The target was the DNA sulfur modification protein DndE.

Target sequence: MSIETVRISEKAKRQLIAVKQRTGIEHWNVLCRWAFCLSLADDTLPSEATIPLDSNVEMTWRTFGGEHHEMYLALLKHRTYVEKKGTTQDSLGTQFKLHLHRGIGMLATSKDLIE

Starting minibinder sequence: RILLLGMKMDEKLEEMGVGLSDLSLDEFKKLFEETKEEVGIEDPDEKEVVKEMRAEFEDIYKKSEDDGDNSAVAAVSLFNVVIKYYKRYKRRKQ

All structures and binding effects here are computed estimates that experiments would have to confirm.

## Step 1: Asp10→Leu

Mutant: Asp10→Leu; predicted classification: affinity-reducing. In the binder's first helix, Asp10 formed a salt bridge with target Arg33 and a hydrogen bond with target Trp34. Leucine lay against both residues and Val30 but could make neither polar bond. Hydrophobic contact apparently did not make up for that loss, and the starting design remained the parent.

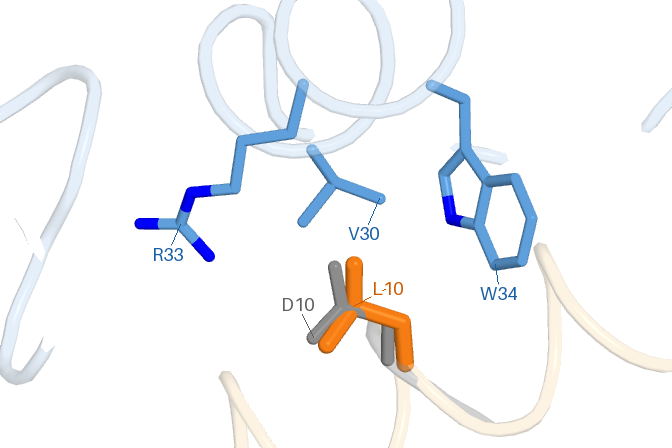
Asp10→Leu beside target Val30, Arg33 and Trp34, with the old side chain gray, the new one orange and target residues blue. The close-ups each come from a single predicted structure, whose polar contacts are dashed; the discussion ignores those that don't recur across predictions.

## Step 2: Glu14→Asp and Tyr86→Arg

The variant with Glu14→Asp and Tyr86→Arg was predicted to be affinity-preserving. In helix 1, the shorter Asp14 kept the bonds to target Asn29 and Arg33 but no longer touched His27 or Val30. In helix 5, Arg86 added a salt bridge to target Asp112, which tyrosine had rested against, and a hydrogen bond to Ser110. Gains and losses may have cancelled, and neither swap was kept.

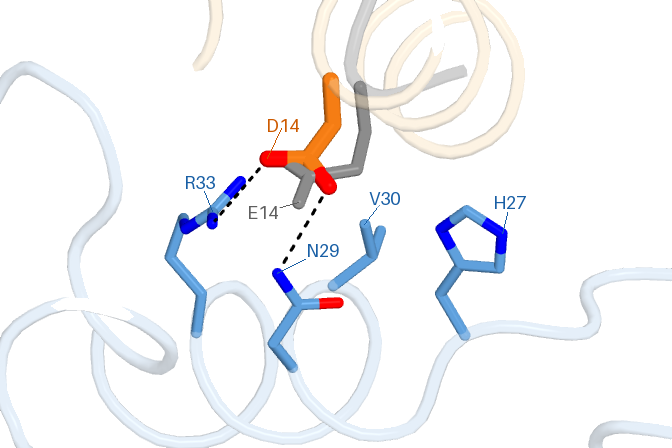
Glu14→Asp with target His27, Asn29, Val30 and Arg33.

## Step 3: Met7→Trp

Entry Met7→Trp — computed effect: strongly unfavorable for binding. Met7 extended from helix 1 into a hydrophobic patch formed by target Ile25, Trp34, Leu107 and Leu113. Tryptophan reached additional target residues, including Val19 and Leu31, but binder Leu3 lost target Trp34 and binder Leu4 lost target Leu113. The rigid ring probably unseated the helix where flexible methionine had fitted.

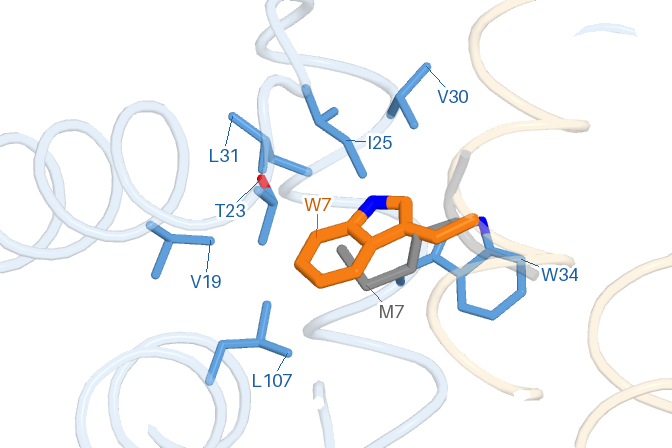
Met7→Trp among target Val19, Ile25, Leu31, Trp34 and Leu107.

## Step 4: Arg1→Lys and Leu78→Val

The binder bearing Arg1→Lys and Leu78→Val outperformed the parent in predicted binding. Arg1 had only grazed target Asp112 and Glu115, whereas the terminal lysine touched Glu115 and made a backbone-to-backbone hydrogen bond with Asp112. In helix 5, the smaller Val78 retained leucine's contact with target Trp34, and binder Tyr86 gained a hydrogen bond to target Asp112. Neither swap could be credited alone, and both were carried forward.

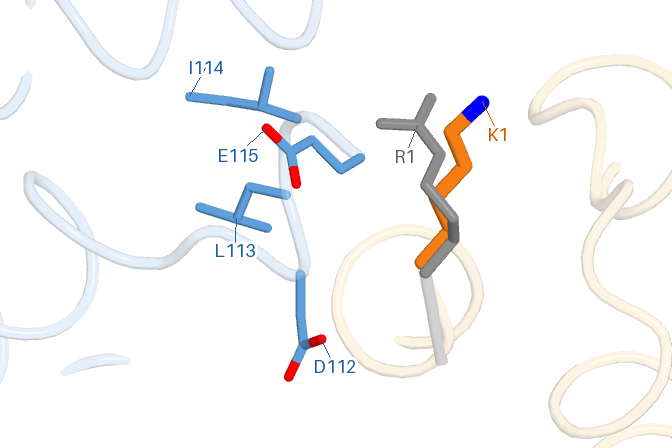
Arg1→Lys near target Asp112, Leu113, Ile114 and Glu115.

## Step 5: Asp10→Gln

Mutant: Asp10→Gln; modelled classification: affinity-reducing. Glutamine hydrogen-bonded to target Arg33 and Trp34, but its neutral amide could not reproduce aspartate's salt bridge. Together with the leucine result, this suggested that the site favored a negative charge opposite the arginine. Asp10 stayed.

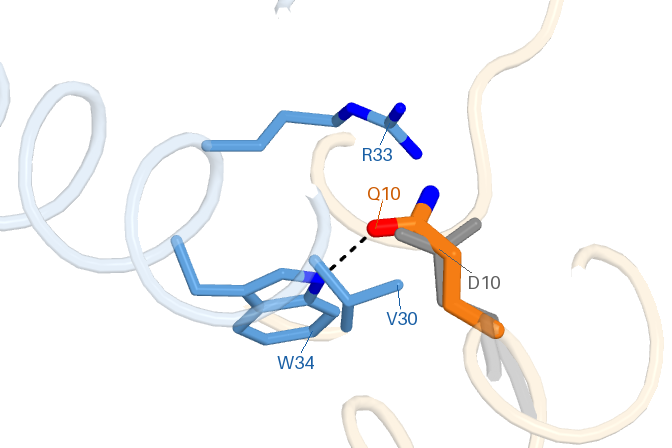
Asp10→Gln with target Val30, Arg33 and Trp34.

## Step 6: Ala74→Gln

Variant Ala74→Gln was annotated as affinity-preserving in the prediction. Ala74, in binder helix 4, only brushed the target loop residues Glu67 and His68, and glutamine did the same. The longer side chain seemed to find no useful partner and was not adopted.

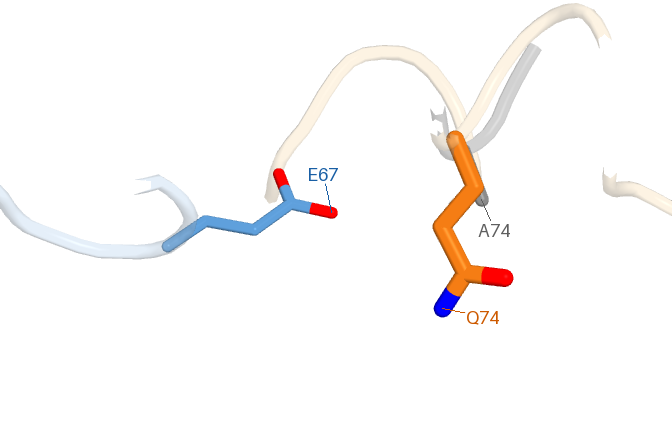
Ala74→Gln near target Glu67.

## Step 7: Ala74→Tyr

Entry Ala74→Tyr — predicted effect: unfavorable for binding. Tyrosine settled against target Glu67, which alanine had hardly reached, and binder Glu14 regained contact with target His27. These added contacts did not explain the decline, though a bulky ring may sit poorly beside the charged loop. The parent was unchanged.

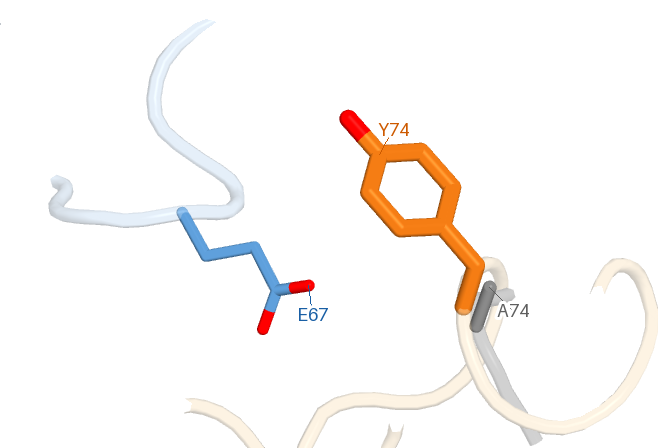
Ala74→Tyr beside target Glu67.

## Step 8: Glu11→Asp

The binder bearing Glu11→Asp was computed to outperform the parent, and replaced it. Like glutamate, this helix 1 aspartate touched target Ile25 and hydrogen-bonded to the backbone of Glu26 and His27 and to the His27 side chain. It gave up packing against target His27 and Val30, while binder Glu14 gained packing against target His27 and Asn29. The shorter side chain may have held the same bonds with less flexibility while leaving its neighbor more room.

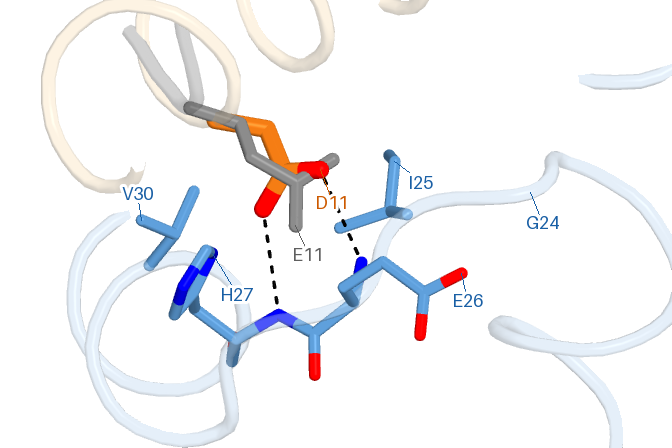
Glu11→Asp with target Ile25, Glu26, His27 and Val30.

## Step 9: Leu4→Glu

Mutant: Leu4→Glu; predicted classification: strongly affinity-reducing. Both side chains reached from helix 1 to target Thr23 and Leu113, so the partners were unchanged. The likely cost was chemical, since a carboxylate pressed against a largely nonpolar surface sheds water without gaining a countercharge. Leu4 was retained.

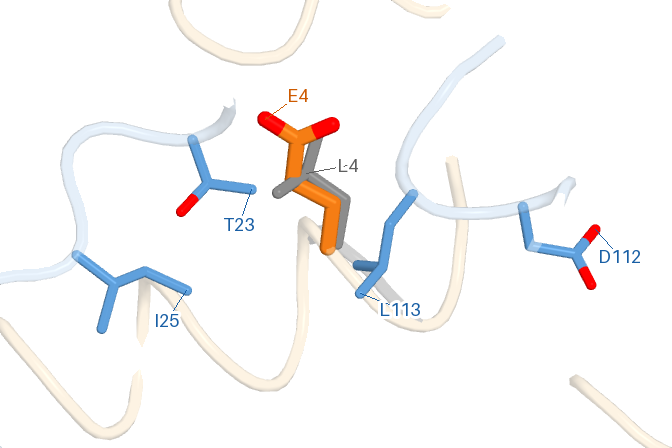
Leu4→Glu among target Thr23, Ile25, Asp112 and Leu113.

## Step 10: Val78→Trp

Variant Val78→Trp was modelled as affinity-lowering. Tryptophan still met target Trp34, but binder Ser77 lost target His68 and binder Ile83 lost target Ala41. The extra bulk probably shifted helix 5 and the loop before it, and valine stayed in place.

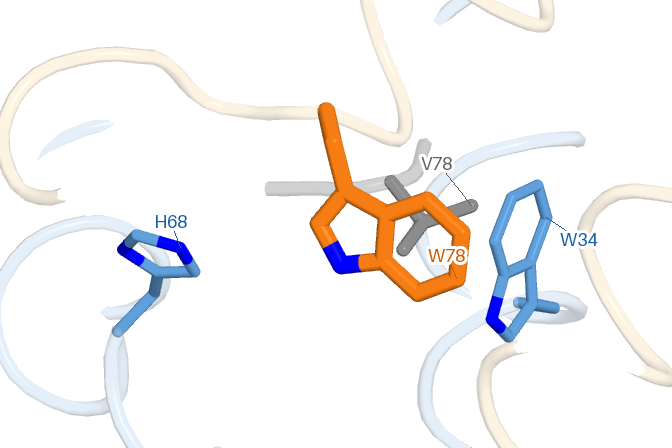
Val78→Trp with target Trp34 and His68.

## Step 11: Glu15→Ser

Entry Glu15→Ser — computed effect: neutral for binding. Serine preserved this helix 1 position's hydrogen bond to target His27 but not its packing there, and binder Asp11 lost its bond to that histidine's side chain. Those lost contacts appeared dispensable, but the swap was not carried forward.

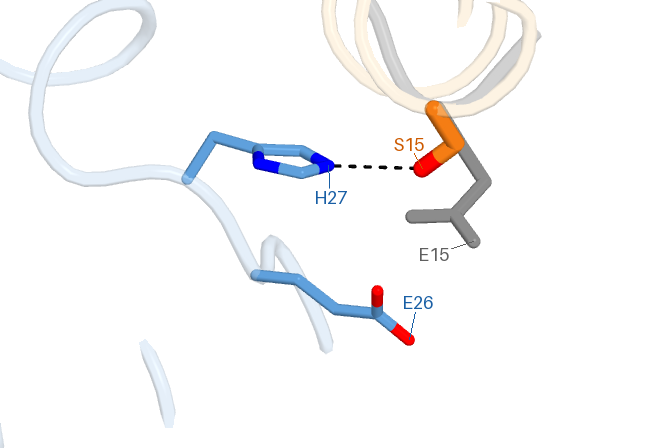
Glu15→Ser beside target Glu26 and His27.

## Step 12: Gly6→Trp and Glu46→Ser

The binder bearing Gly6→Trp and Glu46→Ser fell far below the parent in predicted binding. In helix 1, Trp6 pressed on target Trp34, which glycine had scarcely touched. Binder Phe79 lost target Trp34 and Leu38 and met Met71 instead. Position 46, in helix 3, had no lasting target contact with either side chain. Crowding around Trp34 was the likelier cause, although the swaps were not separated. Both were dropped.

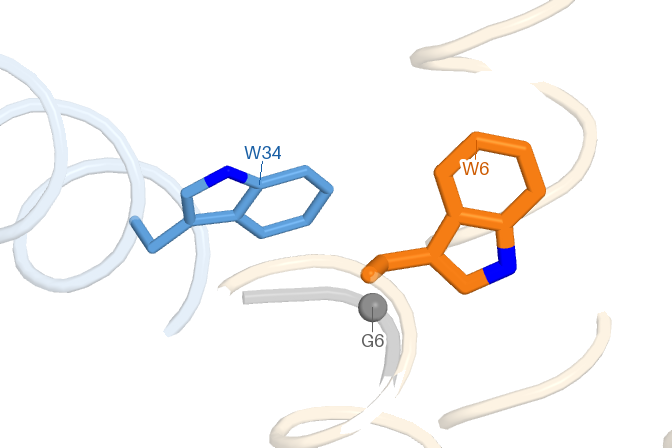
Gly6→Trp next to target Trp34.

## Step 13: Asp11→Lys

Mutant: Asp11→Lys; modelled classification: strongly affinity-reducing. Lysine kept contact with target Ile25 but traded the hydrogen bonds to Glu26 and His27 for one to the Gly24 backbone. Binder Glu14 also lost its packing against target His27 and Asn29. A long, positive side chain seemed unable to engage the His27 end of this loop, and Asp11 stayed.

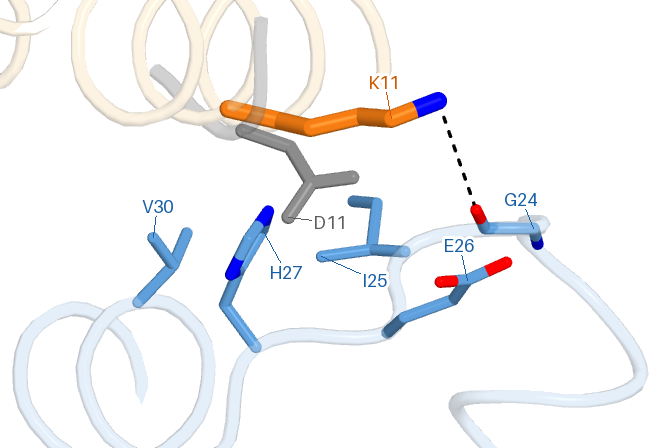
Asp11→Lys with target Gly24, Ile25, Glu26 and His27.

## Step 14: Val49→Ile

Variant Val49→Ile was predicted to be affinity-preserving. Neither residue made a persistent target contact from this site in binder helix 3. A conservative change away from the interface presumably had little to disturb, and it was not kept.

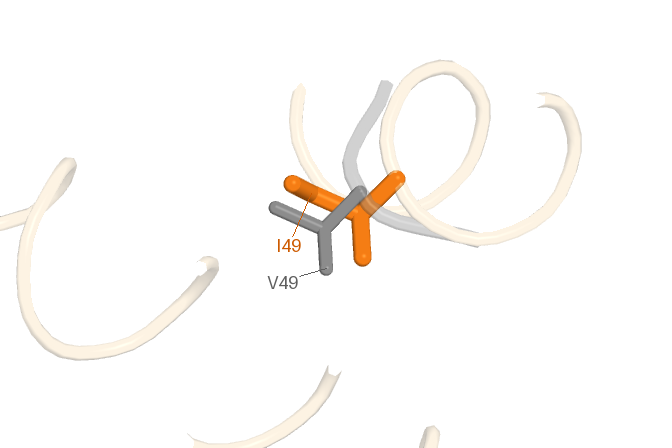
Val49→Ile, with no target residue near enough to be drawn.

## Step 15: Glu14→Gln

Entry Glu14→Gln — predicted effect: neutral for binding. Glutamine kept the packing against target His27, Asn29 and Val30 and the bond to Asn29, while a hydrogen bond replaced the salt bridge to Arg33. Charge therefore seemed less important here than at binder position 10, although both faced the same arginine. The parent kept Glu14.

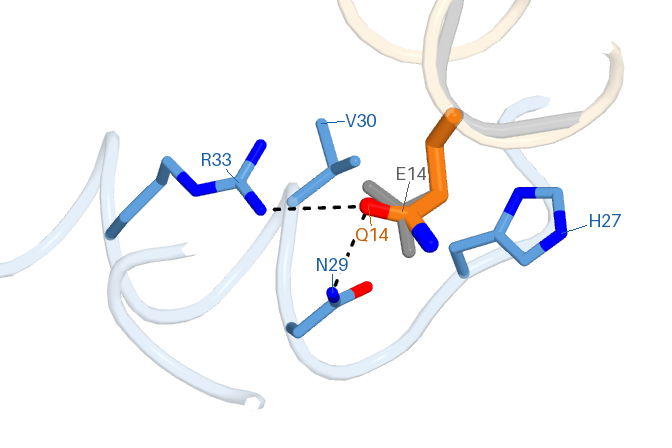
Glu14→Gln among target His27, Asn29, Val30 and Arg33.

## Step 16: Phe79→Pro

The binder bearing Phe79→Pro outperformed the parent in the prediction and became the new parent. Phenylalanine had lain against target Trp34, Cys37 and Leu38, whereas proline met Arg33, Trp34 and Cys37. Binder Ser77 left target His68 to touch Met71 and hydrogen-bond to Tyr72, and binder Ile83 exchanged target Ala41 for Trp34. Proline is often tolerated in a helix's first turn, and its compact ring may have let helix 5 settle more snugly.

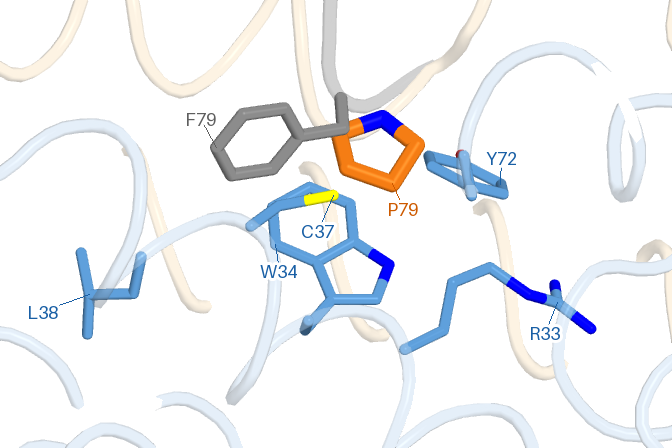
Phe79→Pro with target Arg33, Trp34, Cys37, Leu38 and Tyr72.

## Step 17: Ala74→Lys

Mutant: Ala74→Lys; computed classification: affinity-neutral. In this parent, binder residue 74 hydrogen-bonded to target His68 through its backbone, which lysine could do as well as alanine. No salt bridge to nearby target Glu67 appeared, and alanine was retained.

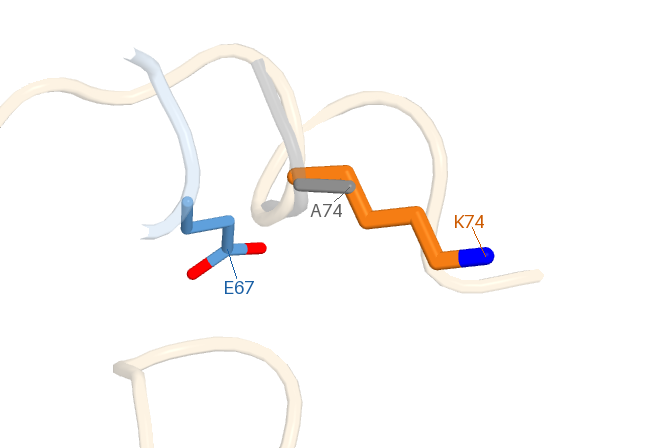
Ala74→Lys near target Glu67.

## Step 18: Lys1→Ala

Variant Lys1→Ala was modelled as affinity-preserving. Lysine's contacts with target Ile114 and Glu115 gave way to a hydrogen bond from the alanine backbone to target Asp112. A long, positive side chain seemed unnecessary at the binder's terminus, but the swap offered no gain and was not kept.

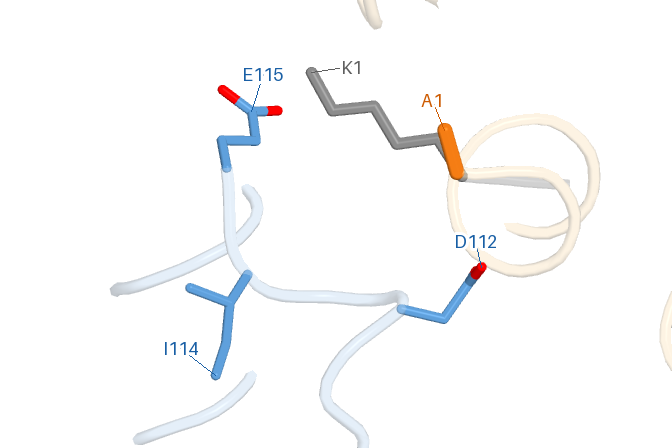
Lys1→Ala near target Asp112, Ile114 and Glu115.

## Step 19: Asp11→Phe

Entry Asp11→Phe — predicted effect: neutral for binding. Phenylalanine lost aspartate's hydrogen bonds but lay across target Ile25, Glu26 and His27. A close approach of like charges between binder Glu15 and target Glu26 disappeared, as did a bond from binder Ser21 to target Glu67. Unlike lysine, the ring stayed in touch with target His27, so packing may have substituted for polar bonds. Asp11 remained.

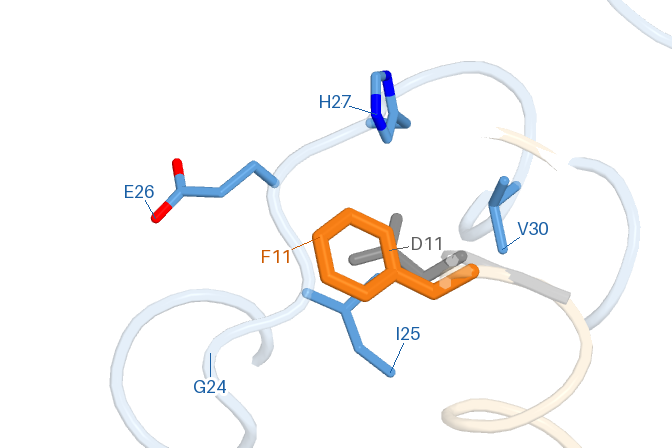
Asp11→Phe with target Ile25, Glu26 and His27.

## The resulting design

The best design was the variant from step 16, carrying Arg1→Lys, Glu11→Asp, Leu78→Val and Phe79→Pro. Its predicted binding was far better than that of the start, and its interface was modelled with confidence.

Final sequence: KILLLGMKMDDKLEEMGVGLSDLSLDEFKKLFEETKEEVGIEDPDEKEVVKEMRAEFEDIYKKSEDDGDNSAVAAVSVPNVVIKYYKRYKRRKQ

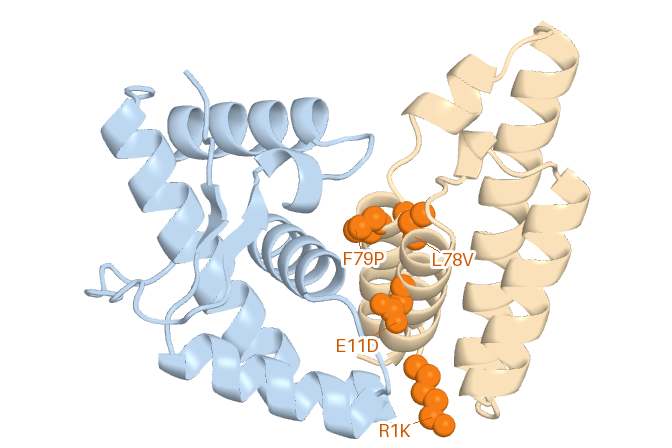
The final complex, with the target pale blue, the binder pale orange and side chains that differ from the start as orange spheres.

## What this target wants from a binder

The predictions favored a close hydrophobic fit around target Trp34, supplied by binder Leu3 and Met7 in helix 1 and Val78, Pro79, Val82 and Ile83 in helix 5. Binder Leu4 extended that surface to target Leu113. Flexible methionine suited position 7, and compact residues suited 78 and 79.

Among the binder's polar positions, the predictions favored aspartate at 10, paired with target Arg33 and Trp34. Position 11 appeared to need contact along the target's Ile25–His27 loop, through either aspartate's hydrogen bonds or phenylalanine's packing. Positions 14 and 15 accepted uncharged hydrogen-bonding residues, and positions 1 and 49 tolerated the single swaps tried.

The predictions argued against tryptophan at binder positions 7 and 78 and probably 6, tyrosine at 74, an acid at 4, lysine at 11 and loss of the charge at 10. Around target Trp34, they favored side chains small enough to leave their neighbors well seated.